# Mutating a minibinder against a TetR-type protein

The target was an HTH tetR-type domain-containing protein from Bacillales, or possibly one domain of it.

Target sequence: MARERKFSTDELFRETKQILQCKGYDAFTLSRLAECLNVSRGTIYKYYENKDELIMAYMIDEMNRFLVKLNEMETRQGFFAQFEFLLHLLFENENIDQLMEIGQQISASTNKVKEKKEELSQLHLMIYGRLQQLIQLGRKEQVLKEEIPDELILGFIFNSVAIPRGEVPWDQWVKSIEEIIFYGMVKR

Starting binder sequence: HRRRSREKRRRAAELLARYLDLRREMEDVRRNGGNSEEARKKYAFLFFEASFVFRQFMRVLAA

Backbone model:
């Protein structure tokens, strides 16, 4: 079959993700991406001026997908259901750490990259707002210990996925973290 | 080998110092900023930046 077909946005970002996960930011090149997609480098350059613009577009796509899933949290009834949903969502999306690390390596070198950095900043604000809404729900329901600051609760929830698991089975690990955070923040 | 242990400690110390700087900056934004969209965007950015640095610190300690 001829190799003249175009790629979809989903194919592009799937291959971008694979290269970034396997090789990291420094090893990522548009030439390698084109090779993986069986297209010319010129085909990719029609849409993106450089790797940073493409990687930023990928990051924005991933953050939008995460936000869509995060918005499902509000359909759960009550603080406990939303907390459980959020914690499991975070454990299911461990690639966010890689995205944040990559974002720090990208400078605002062009106007197109600057525009995408602003779009990403707005996504950060929206995601943080959803996290704050969960805590405010817990305060409104009067289930959270008053002496524990909101930011500390958010910090424990959001960063629990980074705690080294060692040799503990995954299910036991997630359940233990859930229990520690829940009984640490909730009134008896 | 043993150079890795010294480099590990230096990297951890750098990450911890960066984390504490970010936390101080967050406190400054909270104290000095109003409810403006600019202040909220900066605080959210700093929250995720601090979280990322903390996660790196934890991974360096576990390595």
């Amino acid at each position: 079959m001829a190799r003249e077909r175009k790629f979809s946005t989903d194919e592009l970002f799937r291959e971008t993700k694979q290269i970034l996960q396997c090789k990291g930011y420094d090893a990522f090149t548009l030439s390698r991406l084109a090779e993986c997609l069986n297209v010319s480098r010129g085909t990719i350059y029609k849409y993106y001026e450089n790797k940073d613009e493409l990687i930023m577009a990928y990051m924005i796509d991933e953050m939008n997908r995460f936000l869509v899933k995060l918005n499902e949290m509000e359909t759960r009834q009550g603080f406990f259901a939303q907390f459980e949903f959020l914690l499991h969502l975070l454990f299911e999306n461990e690639n966010i750490d890689q995205l944040m690390e990559i974002g720090q390596q990208i400078s605002a070198s062009t106007n197109k990259v600057k525009e995408k950095k602003e779009e990403l900043s707005q996504l950060h604000l929206m995601i943080y707002g959803r996290l704050q809404q969960l805590i405010q729900l817990g305060r409104k329901e009067q289930v959270l210990k008053e002496e524990i600051p909101d930011e500390l609760i958010l910090g424990f929830i959001f960063n629990s996925v980074a705690i080294p698991r060692g040799e503990v089975p995954w299910d036991q690990w997630v359940k233990s973290i859930e229990e520690i955070i829940f009984y640490g923040m909730v009134k008896r | 080998h043993r150079r890795r242990s010294r480099e590990k400690r230096r990297r951890a110390a750098e990450l911890l110092a960066r984390y504490l700087d970010l936390r101080r900056e967050m406190e400054d934004v909270r104290r000095n900023g109003g409810n403006s969209e600019e202040a909220r965007k900066k605080y959210a950015f700093l929250f995720f930046e601090a979280s990322f640095v903390f996660r790196q610190f934890m991974r360096v300690l576990a390595a």

All structures and mutation effects were inferred from computed models of the complex, not measured.

## Step 1: R40Q

R40Q left predicted affinity about where it was in the starting design. Binder R40, on helix 2, only grazed target L125, and glutamine did the same, suggesting that the positive charge contributed little. The starting design remained the incumbent.

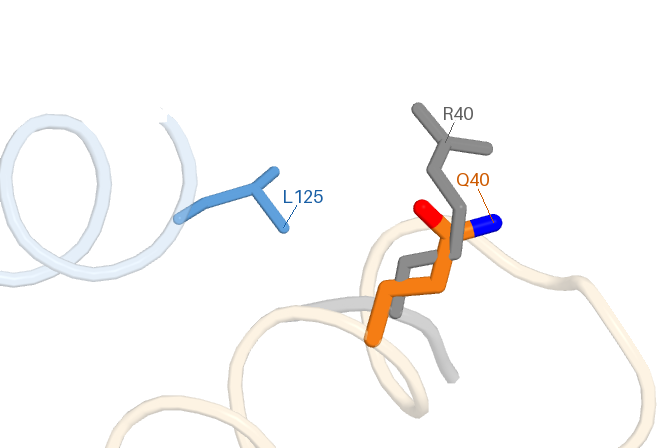
R40Q beside target L125, with the old side chain in gray, the new one in orange and the target residue in blue. Throughout, dashed lines are the polar contacts of just the one model drawn; the discussion ignores those that don't recur across predictions.

## Step 2: A44G

With A44G, predicted affinity decreased. The methyl group of binder A44, on helix 2, had rested against target L125 and Y128, whereas the glycine variant could not be placed reliably on the target. Glycine removes that small nonpolar surface and tends to destabilize helices, and either could have been responsible. Alanine stayed.

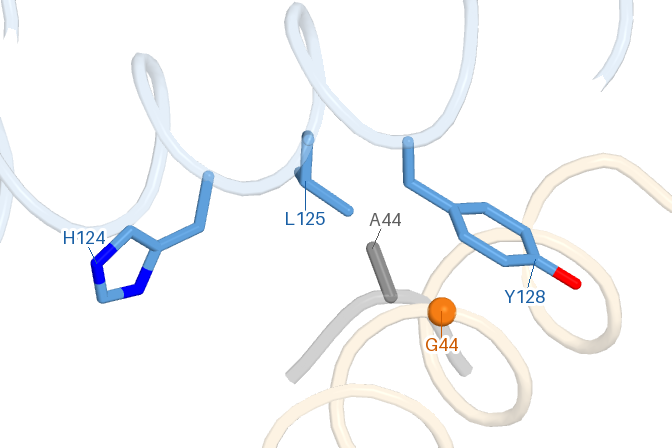
A44G with target H124, L125 and Y128.

## Step 3: E37I+F48G+F52L

The predicted effect of E37I+F48G+F52L was negative. On binder helix 2, F48 had nestled among target H124, I127, Y128 and F158, while binder F52 met target M100 and binder E37 only brushed target Q122 and L125. The variant had no dependable binding geometry and was discarded. Losing the F48 ring seemed the likeliest cause, but the three mutations could not be separated.

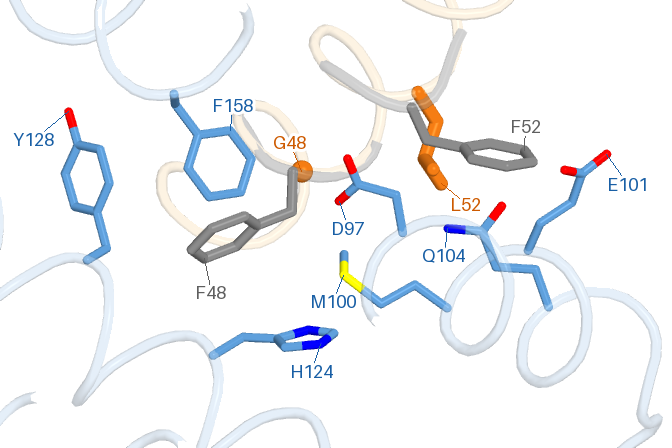
F48G and F52L with target D97, M100, E101, Q104, H124, Y128 and F158.

## Step 4: F54M

F54M increased predicted affinity and gave a new incumbent. Both side chains at this helix 2 position lay against target N159, but the surrounding contacts shifted. Binder R55 gained contact with target N159 and binder M58 with target I163, while binder S51 and R55 stopped packing against target F158. Flexible methionine may have fitted beside the polar asparagine more easily than a rigid ring, letting the helix settle differently.

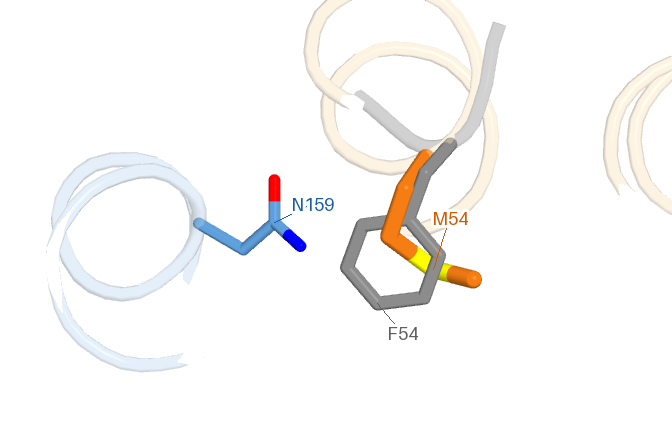
F54M next to target N159.

## Step 5: F47Y

Predicted affinity decreased sharply with F47Y. Binder F47, on helix 2, had pressed against target Y128 and L154, and the tyrosine variant yielded no trustworthy complex. Tyrosine adds only a hydroxyl, so this largely nonpolar site probably lacked either room for it or a partner to hydrogen-bond with it. The incumbent kept phenylalanine.

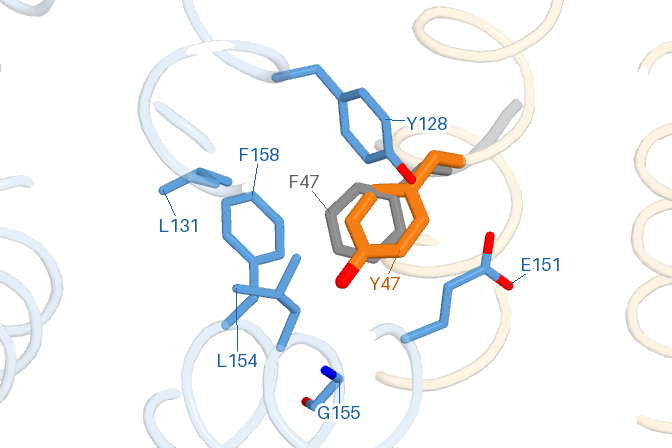
F47Y among target Y128, L131, E151, L154, G155 and F158.

## Step 6: M26Y

M26Y had a negative predicted effect and was dropped. Binder M26, on helix 1, had made only marginal contact with target E151, yet with tyrosine the binder's placement became uncertain. So slight a contact did not explain the loss, although the bulkier ring may have crowded its surroundings.

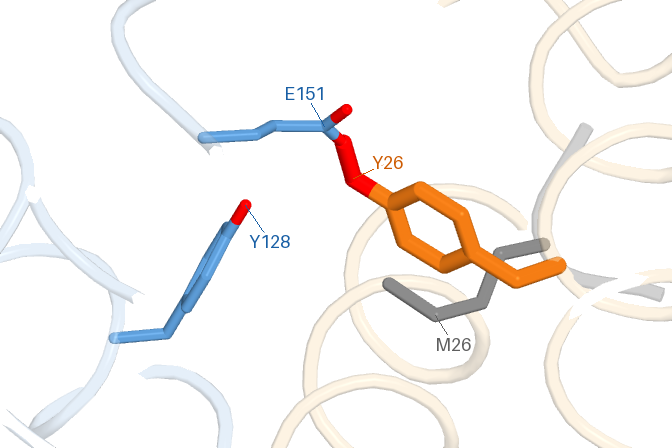
M26Y near target Y128 and E151.

## Step 7: F45D

After F45D, predicted affinity increased. Binder F45, on helix 2, had scarcely reached target H124. Aspartate formed hydrogen bonds with target S121 and H124 and sat snugly against the serine, while binder S51 gained a hydrogen bond to target N159. A short hydrogen-bond acceptor apparently suited this polar patch better than a large, little-used ring. The mutation joined F54M in the incumbent.

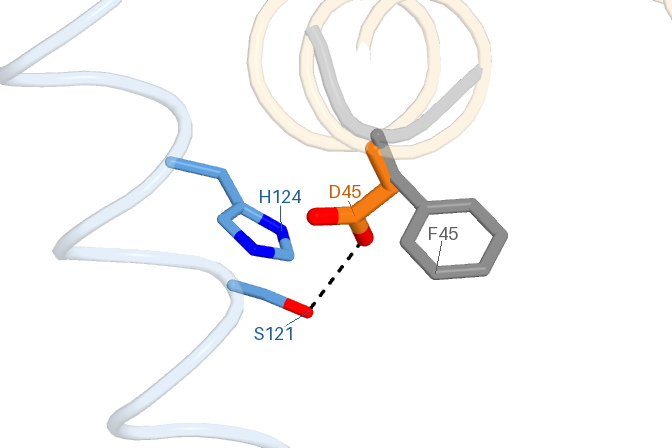
F45D with target S121 and H124.

## Step 8: F52Y

The predicted effect of F52Y was positive, and the mutation was carried forward. In the incumbent, binder F52 on helix 2 had lain across target D97, M100 and E101. Tyrosine kept these contacts and added target Q104. Unlike the surroundings of binder F47, this patch was mostly polar, which may explain why the same added hydroxyl was favored here.

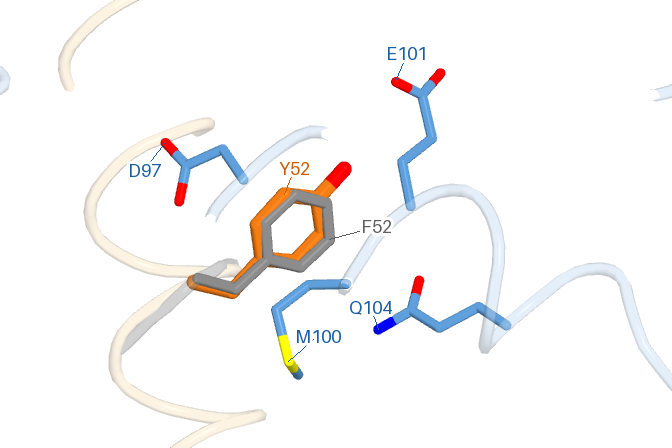
F52Y against target D97, M100, E101 and Q104.

## Step 9: K41L

K41L made no appreciable difference to predicted affinity. Binder K41, on helix 2, had formed a salt bridge with target E118 and leaned on target Q122 and L125. Leucine lost the bridge, kept the packing and added target S121, while binder A44 regained contact with target L125. The extra packing may have offset the lost charge pair. The incumbent was unchanged.

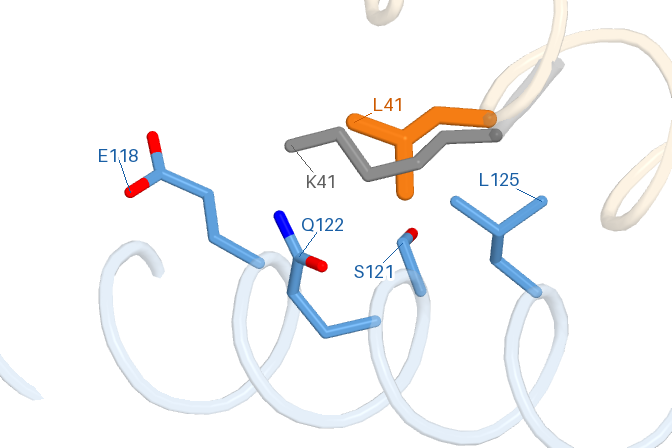
K41L with target E118, S121, Q122 and L125.

## Step 10: R30N+K41E+A44V

R30N+K41E+A44V brought a large decrease in predicted affinity and was set aside. Binder R30, on helix 1, had only skimmed target E151. On helix 2, binder K41 had paired with target E118, and binder A44 had fitted against target H124 and Y128. No credible bound arrangement emerged for the variant. Glutamate may have repelled target E118, and branched valine may have been too big for the alanine site, but no mutation could be singled out.

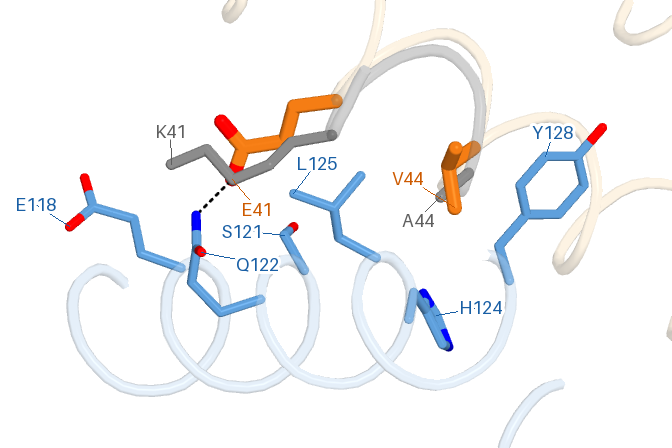
K41E and A44V with target E118, S121, Q122, H124, L125 and Y128.

## Step 11: R23N

For R23N, the predicted effect was strongly negative. Binder R23, on helix 1, had touched target E151 only lightly, and asparagine made no persistent contact with the target. That difference alone hardly explained so large a loss. Arginine's reach and positive charge may have attracted the glutamate, and asparagine is also a poorer helix former. Arginine was retained.

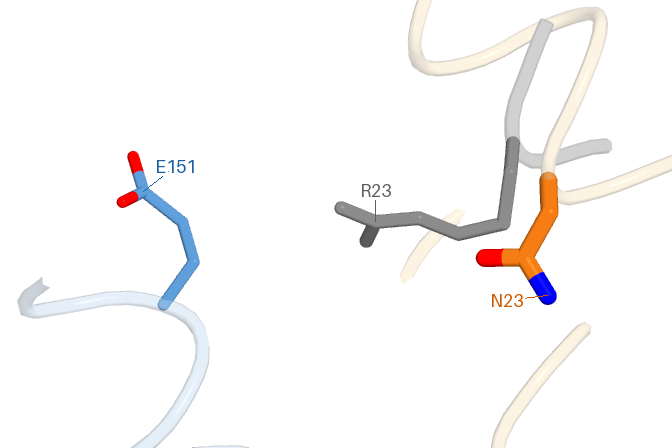
R23N near target E151.

## Step 12: F48L

F48L decreased predicted affinity greatly. Binder F48, on helix 2, had occupied a pocket lined by target H124, I127, Y128, L131 and F158. Leucine stayed in that pocket but no longer reached target Y128 or L131, and binder Y52 lost contact with target E101.

New contacts elsewhere did not compensate: binder R11 formed a salt bridge with target E101, binder A44 met target L125, and binder E49 hydrogen-bonded to target Q104. The pocket seemed to need the size and shape of the aromatic ring as well as its hydrophobicity, and the incumbent kept F48.

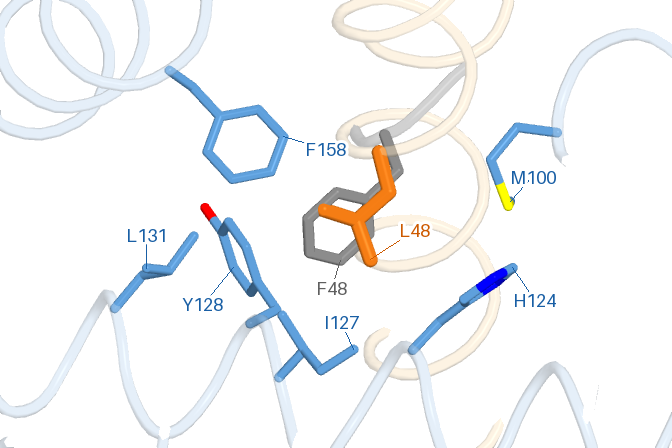
F48L among target M100, H124, I127, Y128, L131 and F158.

## Step 13: L16M+L20K+M58I

Predicted affinity increased with L16M+L20K+M58I, and all three mutations entered the incumbent. Binder positions 16 and 20, on helix 1, had no lasting contact with the target before or after. On helix 2, binder M58 had rested on target A162 and I163, whereas isoleucine kept only the former. The contacts did not explain the gain. A change in the binder's own packing or surface charge was possible, but the credit belonged to the set as a whole.

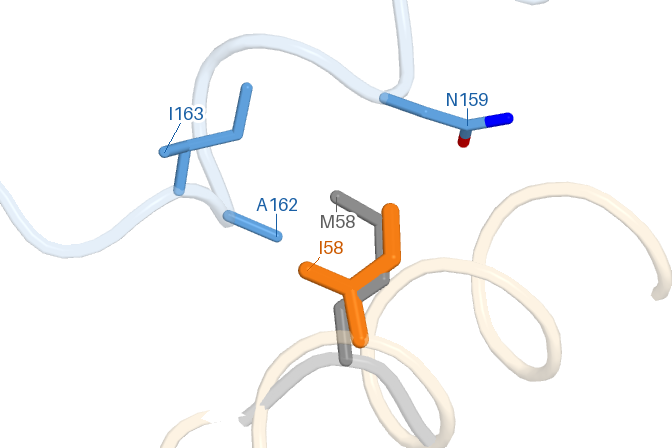
M58I with target N159, A162 and I163.

## Step 14: K41L

Tried again on the updated incumbent, K41L had a neutral predicted effect. Leucine gave up the salt bridge to target E118 while preserving contact with target S121, Q122 and L125. Binder R40 and A44, nearby on helix 2, also settled against target L125. As in step 9, nonpolar contact appeared to trade evenly with the charge pair, and lysine stayed.

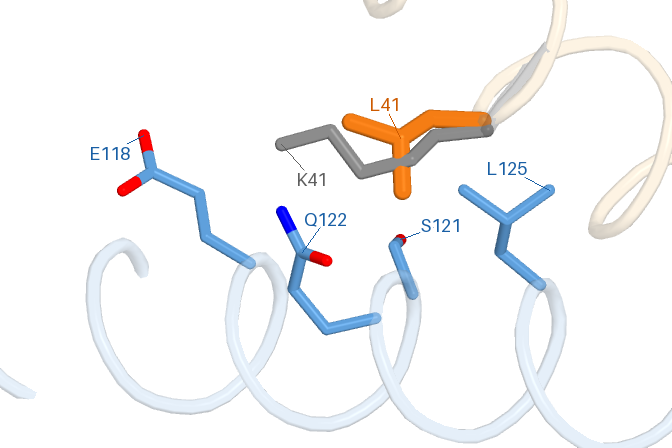
K41L beside target E118, S121, Q122 and L125.

## Step 15: E37K

Predicted affinity held roughly steady with E37K. Binder E37, on helix 2, had made glancing contact with target Q122 and L125. Lysine lay more fully against target L125, and binder S51 picked up a hydrogen bond to target N159. Since even a charge reversal changed so little, the position was probably peripheral. The mutation was not kept.

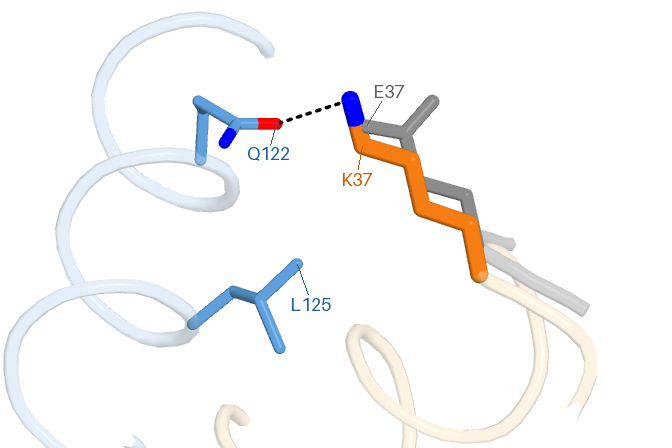
E37K near target Q122 and L125.

## Step 16: R40Q

On this later incumbent, R40Q again produced essentially no change in predicted affinity. Arginine and glutamine alike only brushed target L125 from helix 2, so the mutations accepted since step 1 had apparently given this position no larger role. The incumbent stood.

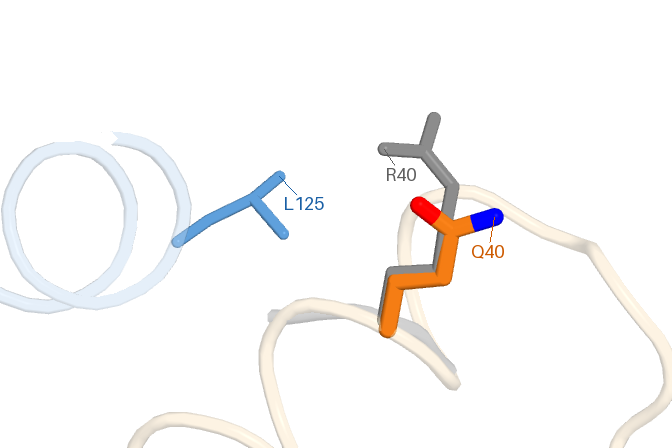
R40Q next to target L125.

## Step 17: F57R

The predicted effect of F57R was negligible, and it was not adopted. Neither side chain at this helix 2 position engaged the target consistently, although binder I58 gained contact with target N159. Lying outside the interface probably allowed the position to tolerate a swap from aromatic to charged.

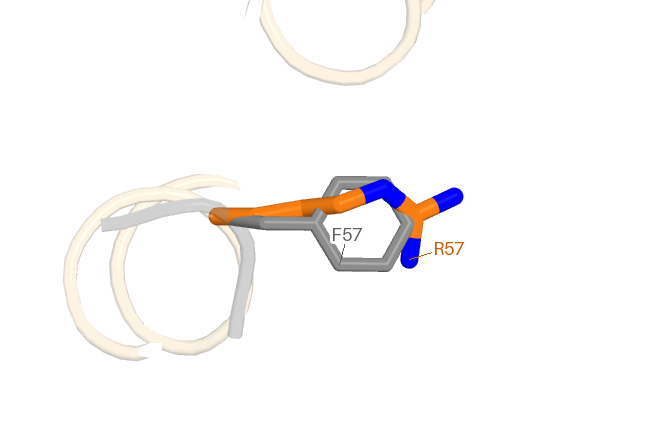
F57R, with no target residue close enough to be drawn.

## The final design

The best design was the incumbent from step 13, carrying L16M+L20K+F45D+F52Y+F54M+M58I. Its predicted affinity was far higher than that of the starting design, and its interface was modelled with confidence.

Final binder sequence: HRRRSREKRRRAAELMARYKDLRREMEDVRRNGGNSEEARKKYADLFFEASYVMRQFIRVLAA

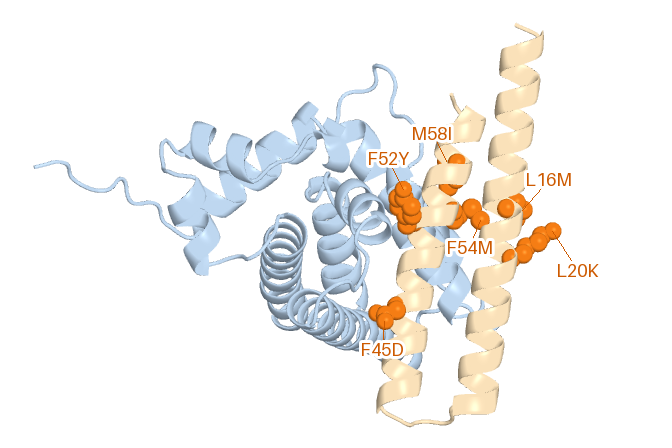
The whole final complex, with the target in pale blue, the binder in pale orange and the side chains that differ from the start as orange spheres.

## What the target wanted from a binder

The predictions favored an interface carried by binder helix 2, with an aromatic core. Binder F47 lay against target Y128 and L154, and binder F48 filled the pocket of target H124, I127, Y128, L131 and F158. Beside them, alanine was preferred to glycine at position 44.

Around this core, they favored side chains suited to a more polar surface: aspartate at binder position 45 to hydrogen-bond with target S121 and H124, tyrosine at 52 across target D97, M100, E101 and Q104, and flexible methionine at 54 against target N159. M16, K20 and I58 in the binder were favored only as a group.

In the final model, positive side chains met the target's acidic residues: binder R23 with target E151, binder K41 with target E118, and binder R55 and R59 with target D97. Of these binder residues, R23 was very sensitive to replacement by asparagine, K41 could become leucine, and R55 and R59 were never varied. Binder positions 37, 40 and 57 tolerated the single mutations tried.

The predictions argued most strongly against a hydroxyl at binder position 47, a smaller side chain at 48, asparagine at 23 and the combination R30N+K41E+A44V. They also disfavored glycine at 44 and tyrosine at 26.